An arginine on a helix of the target, a YciI family protein from Telluribacter, offered a positive charge amid leucines and a methionine. A 76-residue minibinder was modelled against this site. All structures and binding outcomes were computed, and none was measured.

Target sequence: MLYVIHAYDYTDEQALQRRLEVRPQHLETVRQLKADGHFVIGGALLSPDDQMIGSMMVVDFADETSLRQWLDHDPYVQGRVWEKIDVKPFREAKV

Starting binder: MTEAEIRAIAREALEKYKVNLDDAEDRDLFVQAVALLARQQGLADKKEDLAIIRRIRAMFYRTEGLSPPEFLRRLQ

At the start, the binder's second helix made most of the contacts. Its Glu25 and Asp26 formed salt bridges with target Arg23, while its Leu29, Ala33 and Leu36 lay against the target's helical surface. Each step altered the binder, starting from the best design so far.

## Step 1: Around the third helix

Lys46Glu + Leu50Gly + Ile53Lys + Arg54Lys: a worse binder, by prediction. Position 46 left target Glu13, perhaps through charge repulsion. Gly50 lost leucine's packing on target Asp49 and Gln51, Lys53 only grazed that glutamine, and Lys54 dropped the salt bridge to target Asp49. The changes were set aside.

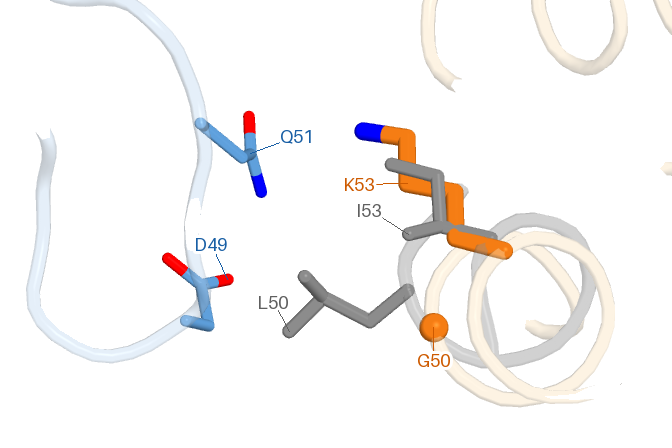
Ile53Lys and Leu50Gly near target Asp49 and Gln51, with old side chains gray, new ones orange and target residues blue. Each close-up shows one of several predicted models, with close polar atoms joined by dashes; a bond that most other predictions lack is treated as absent in the text.

## Step 2: Position 26

Engineered into the starting design, Asp26Gly tightened predicted binding and was kept. Glycine gave up a salt bridge to target Arg23, but the binder's loop residue Asp23 formed one instead. The arginine may have been better served from the loop, enough to offset a lost bridge between binder Arg54 and target Asp49.

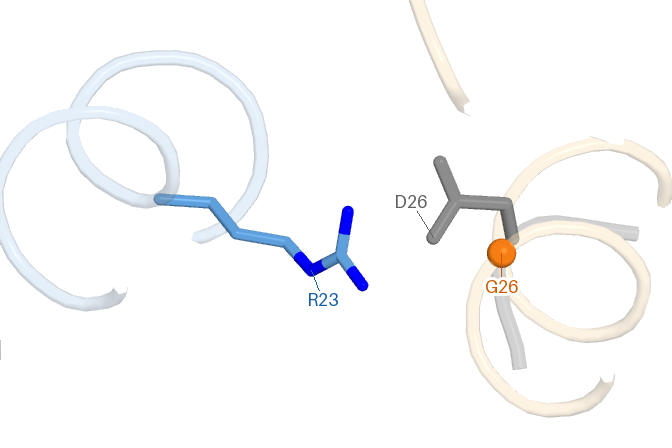
Asp26Gly beside target Arg23.

## Step 3: Positions 26, 28 and 29

The Gly26Glu + Asp28Met + Leu29Tyr variant was seemingly a much weaker binder in the model, and was dropped. No reliable complex emerged. Leu29 had nestled against target Leu20, Arg23 and Met52, where tyrosine may have been too bulky, though the other changes could also have contributed.

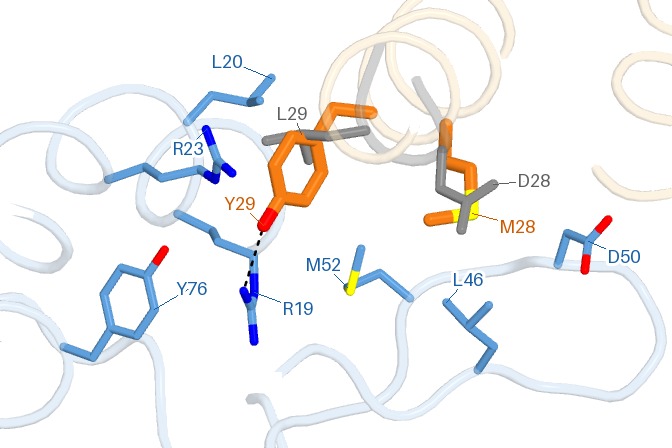
Leu29Tyr and Asp28Met with target Leu20, Arg23, Leu46 and Met52.

## Step 4: Two loop residues

When the binder took on Val19Leu + Pro68Ala, its predicted engagement improved, and both changes stayed. Valine had brushed target Arg23, and the longer leucine also brushed target Leu20. Binder Glu25 regained packing on target Met52, lost in step 2. Position 68 made no lasting contact either way, and these small differences hardly explained the gain.

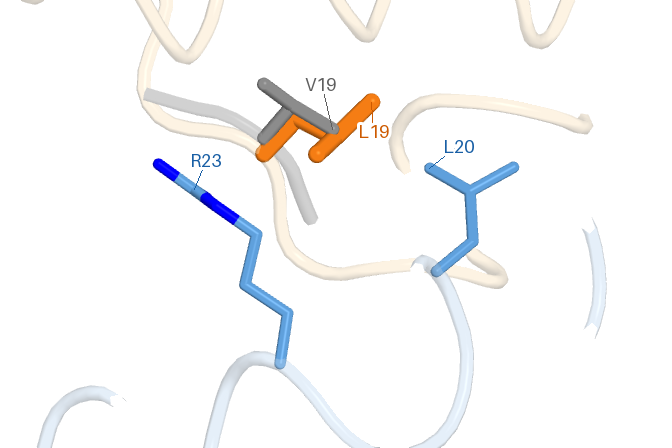
Val19Leu near target Leu20 and Arg23.

## Step 5: Across three helices

Tyr17Phe + Leu19Lys + Leu29Ile + Arg57Leu: a far worse binder in the prediction, and discarded. The binder shifted on the target. Phe17 and Ile29 still touched target Leu20, and Lys19 reached target Pro24, but Ile29 left target Arg23 and Leu57 touched nothing steadily. Binder Glu25 lost its hydrogen bond to the backbone of target Ala44, so the new contacts apparently came at the expense of better ones.

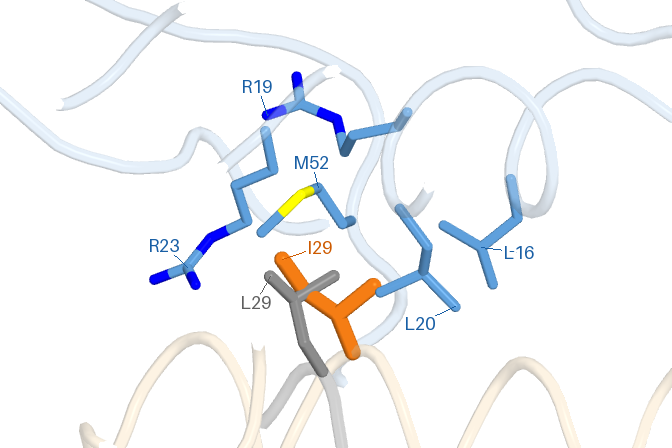
Leu29Ile among target Arg19, Leu20, Arg23 and Met52.

## Step 6: Positions 26 and 36

Introducing Gly26Asp + Leu36Ile loosened predicted binding, so neither was retained. Asp26 reclaimed target Arg23 from binder Asp23, reversing the exchange of step 2. Ile36 kept leucine's contacts with target Leu16 and Gln17, although binder Ala33 came away from target Leu20. Given step 2, the returning aspartate plausibly bore some of the cost.

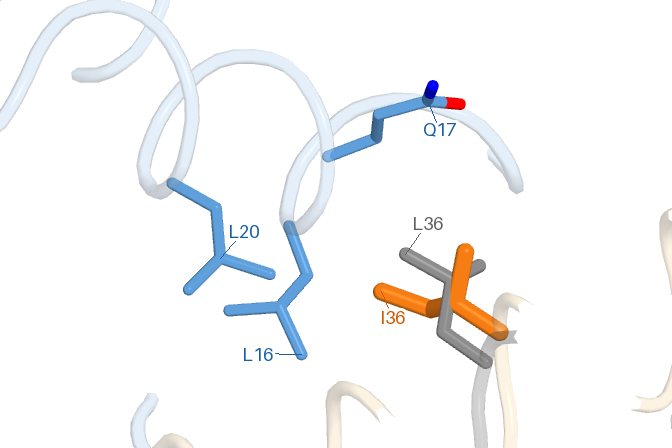
Leu36Ile with target Leu16, Gln17 and Leu20.

## Step 7: Positions 29 and 57

Modelled with the target, the Leu29Glu + Arg57Phe variant appeared much weaker and was abandoned. It found no dependable placement. Arg57 had only skimmed target Asp50, making position 29 the likelier cause. Despite the nearby arginine, a carboxylate against target Leu20 and Met52 would probably have been costly to strip of water.

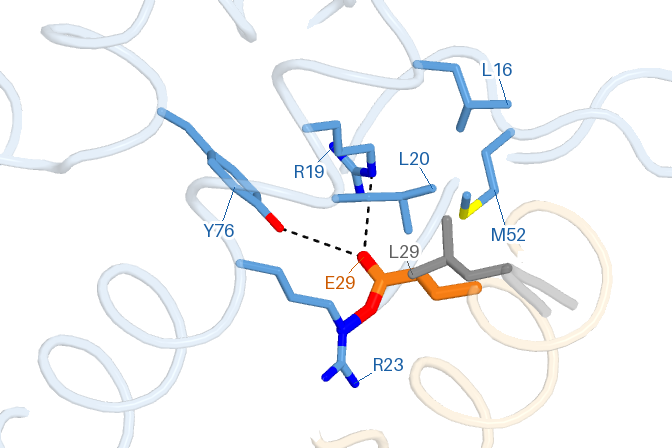
Leu29Glu with target Leu20, Arg23 and Met52.

## Step 8: Positions 25 and 32

With Glu25Asp + Gln32Glu, predicted engagement was roughly preserved, and the pair was not adopted. The shorter Asp25 still paired with target Arg23 but no longer reached target Ala44 or Met52. Glu32 kept the hydrogen bond to the backbone of target Met52 and added packing on target Leu16. Binder Asp23 lost its salt bridge while binder Arg54 regained one, so gains and losses may have cancelled.

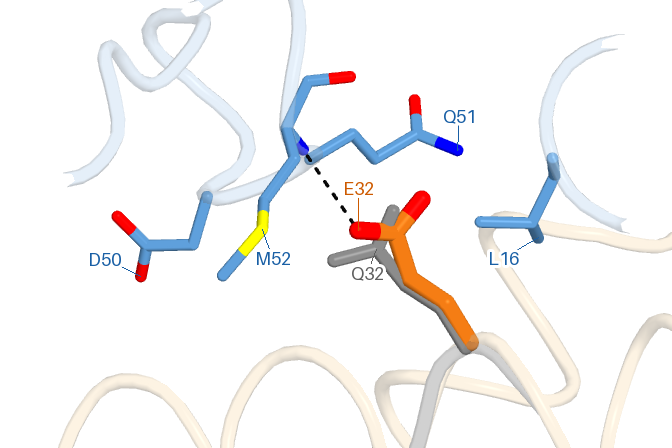
Gln32Glu near target Leu16, Gln51 and Met52.

## Step 9: Positions 36 and 40

Leu36Gln + Gln40Ser: a poorer predicted binder, not carried forward. Leucine's packing on target Leu16 and Gln17 faded to glancing contact. Serine, presumably too short, lost the hydrogen bond that Gln40 had made to target Gln17.

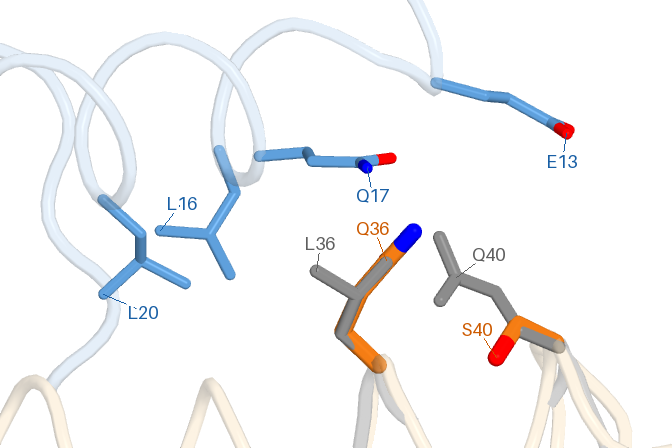
Leu36Gln and Gln40Ser near target Glu13, Leu16 and Gln17.

## Step 10: Away from the interface

Built into the best design so far, Ile9Leu + Ala24Pro + Asp45Pro + Met59Glu strengthened predicted binding, and all were kept. None of these positions held a target contact before or after. Elsewhere, binder Lys18 settled against target Pro24, and binder Leu50 left target Asp49. The prolines might have stiffened the binder, but the contacts did not establish a cause.

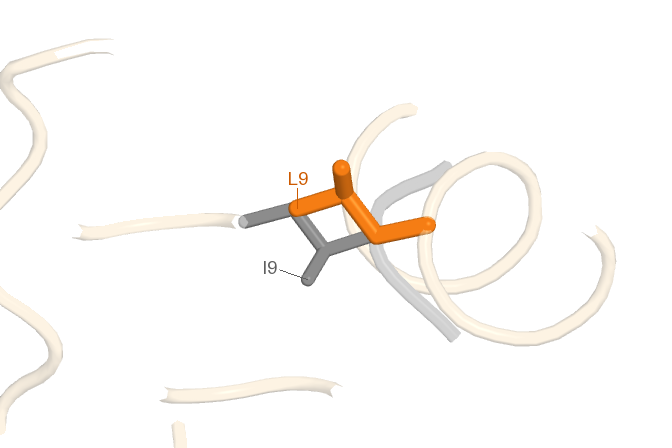
Ile9Leu, with no target residue close enough to draw.

## Step 11: Positions 17, 25 and 32

The Tyr17Lys + Glu25Tyr + Gln32Ile variant looked far weaker in the model and was rejected. No credible binding arrangement was found. The changes removed the ring lying on target Leu20 and Glu21, a charge paired with target Arg23, and the side chains that hydrogen-bonded to the backbones of target Ala44 and Met52. Their separate costs remained unknown.

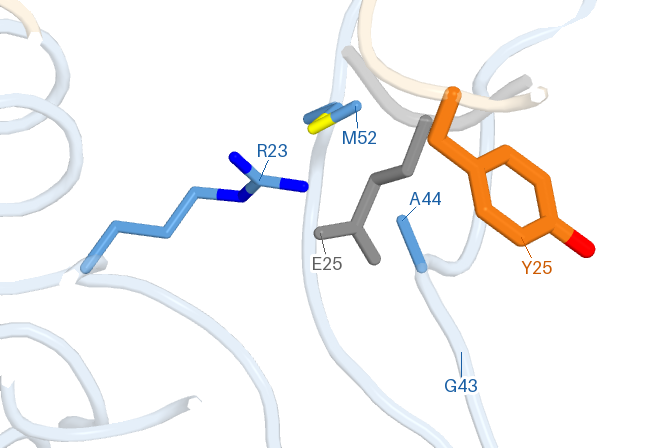
Glu25Tyr, laid onto the earlier design's pose, with target Arg23, Gly43, Ala44 and Met52.

## Step 12: An amide at 36

Once the binder carried Leu36Asn, its expected engagement was severely impaired, and leucine stayed. Leucine had packed on target Gln17. Asparagine hydrogen-bonded to it and touched target Leu16, and two more hydrogen bonds appeared elsewhere, while binder Tyr17 left target Glu21. The contacts alone did not explain so large a drop, but added hydrogen bonds were evidently no guarantee of improvement.

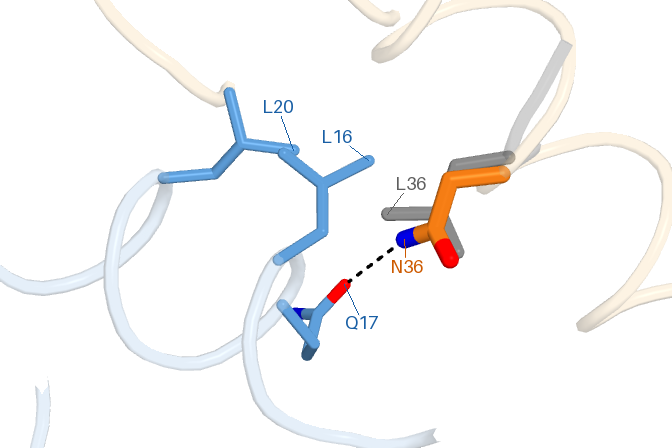
Leu36Asn beside target Leu16, Gln17 and Leu20.

## Step 13: An acid at 36

Leu36Asp: a worse binder as computed, and also left behind. Aspartate scarcely reached target Leu16 and Gln17, and binder Gln40 lost its hydrogen bond to the latter. Together with steps 9 and 12, this suggested that the patch preferred nonpolar cover.

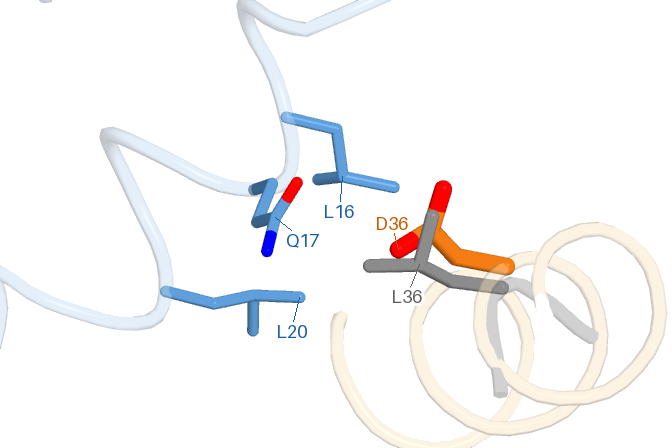
Leu36Asp facing target Leu16, Gln17 and Leu20.

## Step 14: Positions 19, 25 and 40

Adding Leu19Ala + Glu25Asp + Gln40His sharply loosened predicted binding, and the set was dropped. The model gave no trustworthy complex. Asp25 had been tolerated in step 8, albeit in a different setting. Here it may have been too short once the binder also lost Leu19's light touch on target Leu20 and Arg23, and the glutamine that bonded to target Gln17.

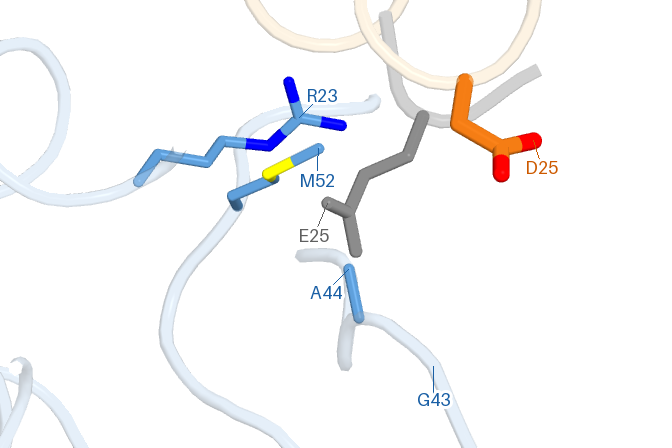
Glu25Asp with target Arg23, Gly43, Ala44 and Met52.

## Step 15: Positions 19 and 25

In the modelled complex, Leu19Val + Glu25Leu seemed a far weaker binder and went no further. Leu25 still packed on target Ala44 and Met52, but could form neither the salt bridge nor the backbone hydrogen bond. Val19 lost contact with the target. Because valine had served in earlier designs, the missing carboxylate was the likelier main cause.

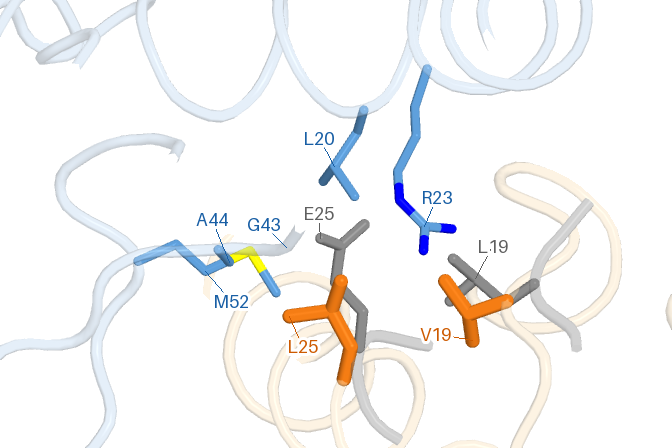
Glu25Leu and Leu19Val near target Leu20, Arg23, Ala44 and Met52.

## Step 16: Positions 3, 29 and 63

On taking up Glu3Asp + Leu29Ala + Thr63Ala, the binder showed enhanced predicted engagement, and these changes were kept. Only position 29 touched the target, where alanine gave up Leu20 but retained Arg23 and Met52. Binder Asp28 now packed on target Leu46, while binder Gln32 gained packing on target Met52 and a hydrogen bond to target Gln51. The smaller side chain may have let the helix sit closer, though it was not tested alone.

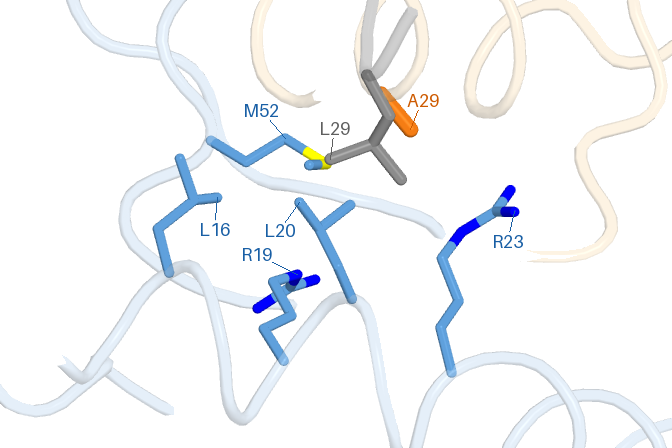
Leu29Ala among target Leu20, Arg23 and Met52.

## Step 17: Positions 19, 32 and 33

Leu19Gln + Gln32Met + Ala33Ile: a much worse binder by prediction, and not kept. Met32 preserved the packing but lost the hydrogen bonds to target Gln51 and the backbone of target Met52. Gln19 reached target Pro24, and the bulkier Ile33 stayed on target Leu20. Binder Ala29 parted from target Met52, hinting that the helix sat less snugly.

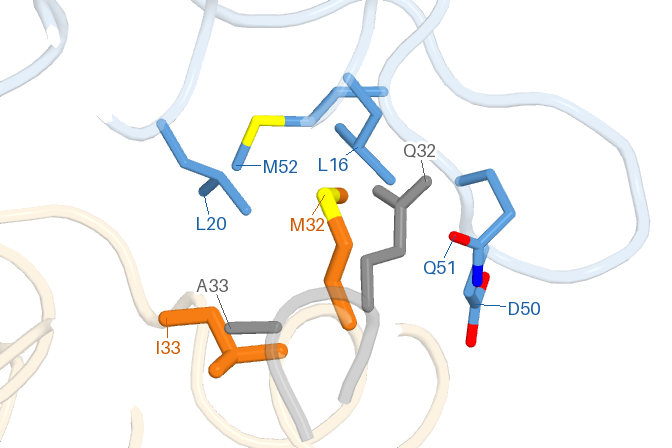
Gln32Met and Ala33Ile with target Leu16, Leu20, Gln51 and Met52.

## What the target wanted

The best design overall came from step 16 and combined the changes of steps 2, 4, 10 and 16. It was predicted to bind far better than the start, with a confidently modelled interface.

Final binder: MTDAEIRALAREALEKYKLNLDDPEGRDAFVQAVALLARQQGLAPKKEDLAIIRRIRAEFYRAEGLSAPEFLRRLQ

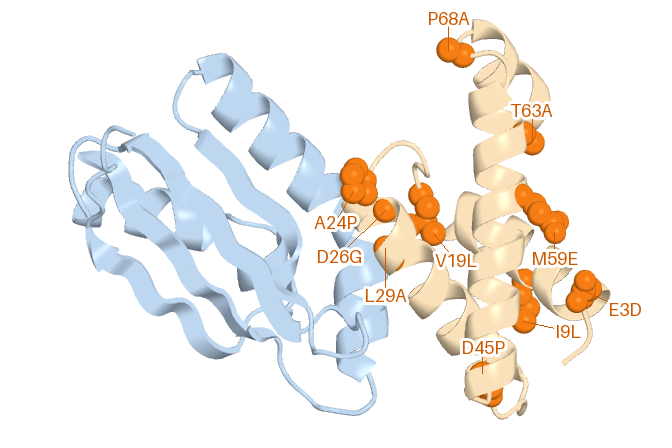
The whole final complex, with the target pale blue, the binder pale orange and side chains that differ from the start as orange spheres.

The predictions favored acidic binder residues at 23 and 25 around target Arg23, with glycine rather than aspartate at 26. Glu25 and Gln32 also hydrogen-bonded to the backbones of target Ala44 and Met52. Variants with Asp25 and Glu32 together held level, whereas those with nonpolar replacements at either position fared badly.

Between these polar anchors, the predictions favored alanine at binder position 29. Target Leu20 was covered by binder Tyr17 and Ala33, while binder Leu36 and Gln40 met target Gln17 through packing and a hydrogen bond, respectively. The clearest thing to avoid was a polar residue at 36. Bulk or charge at 29 also looked unfavorable, although that evidence came only from combined changes.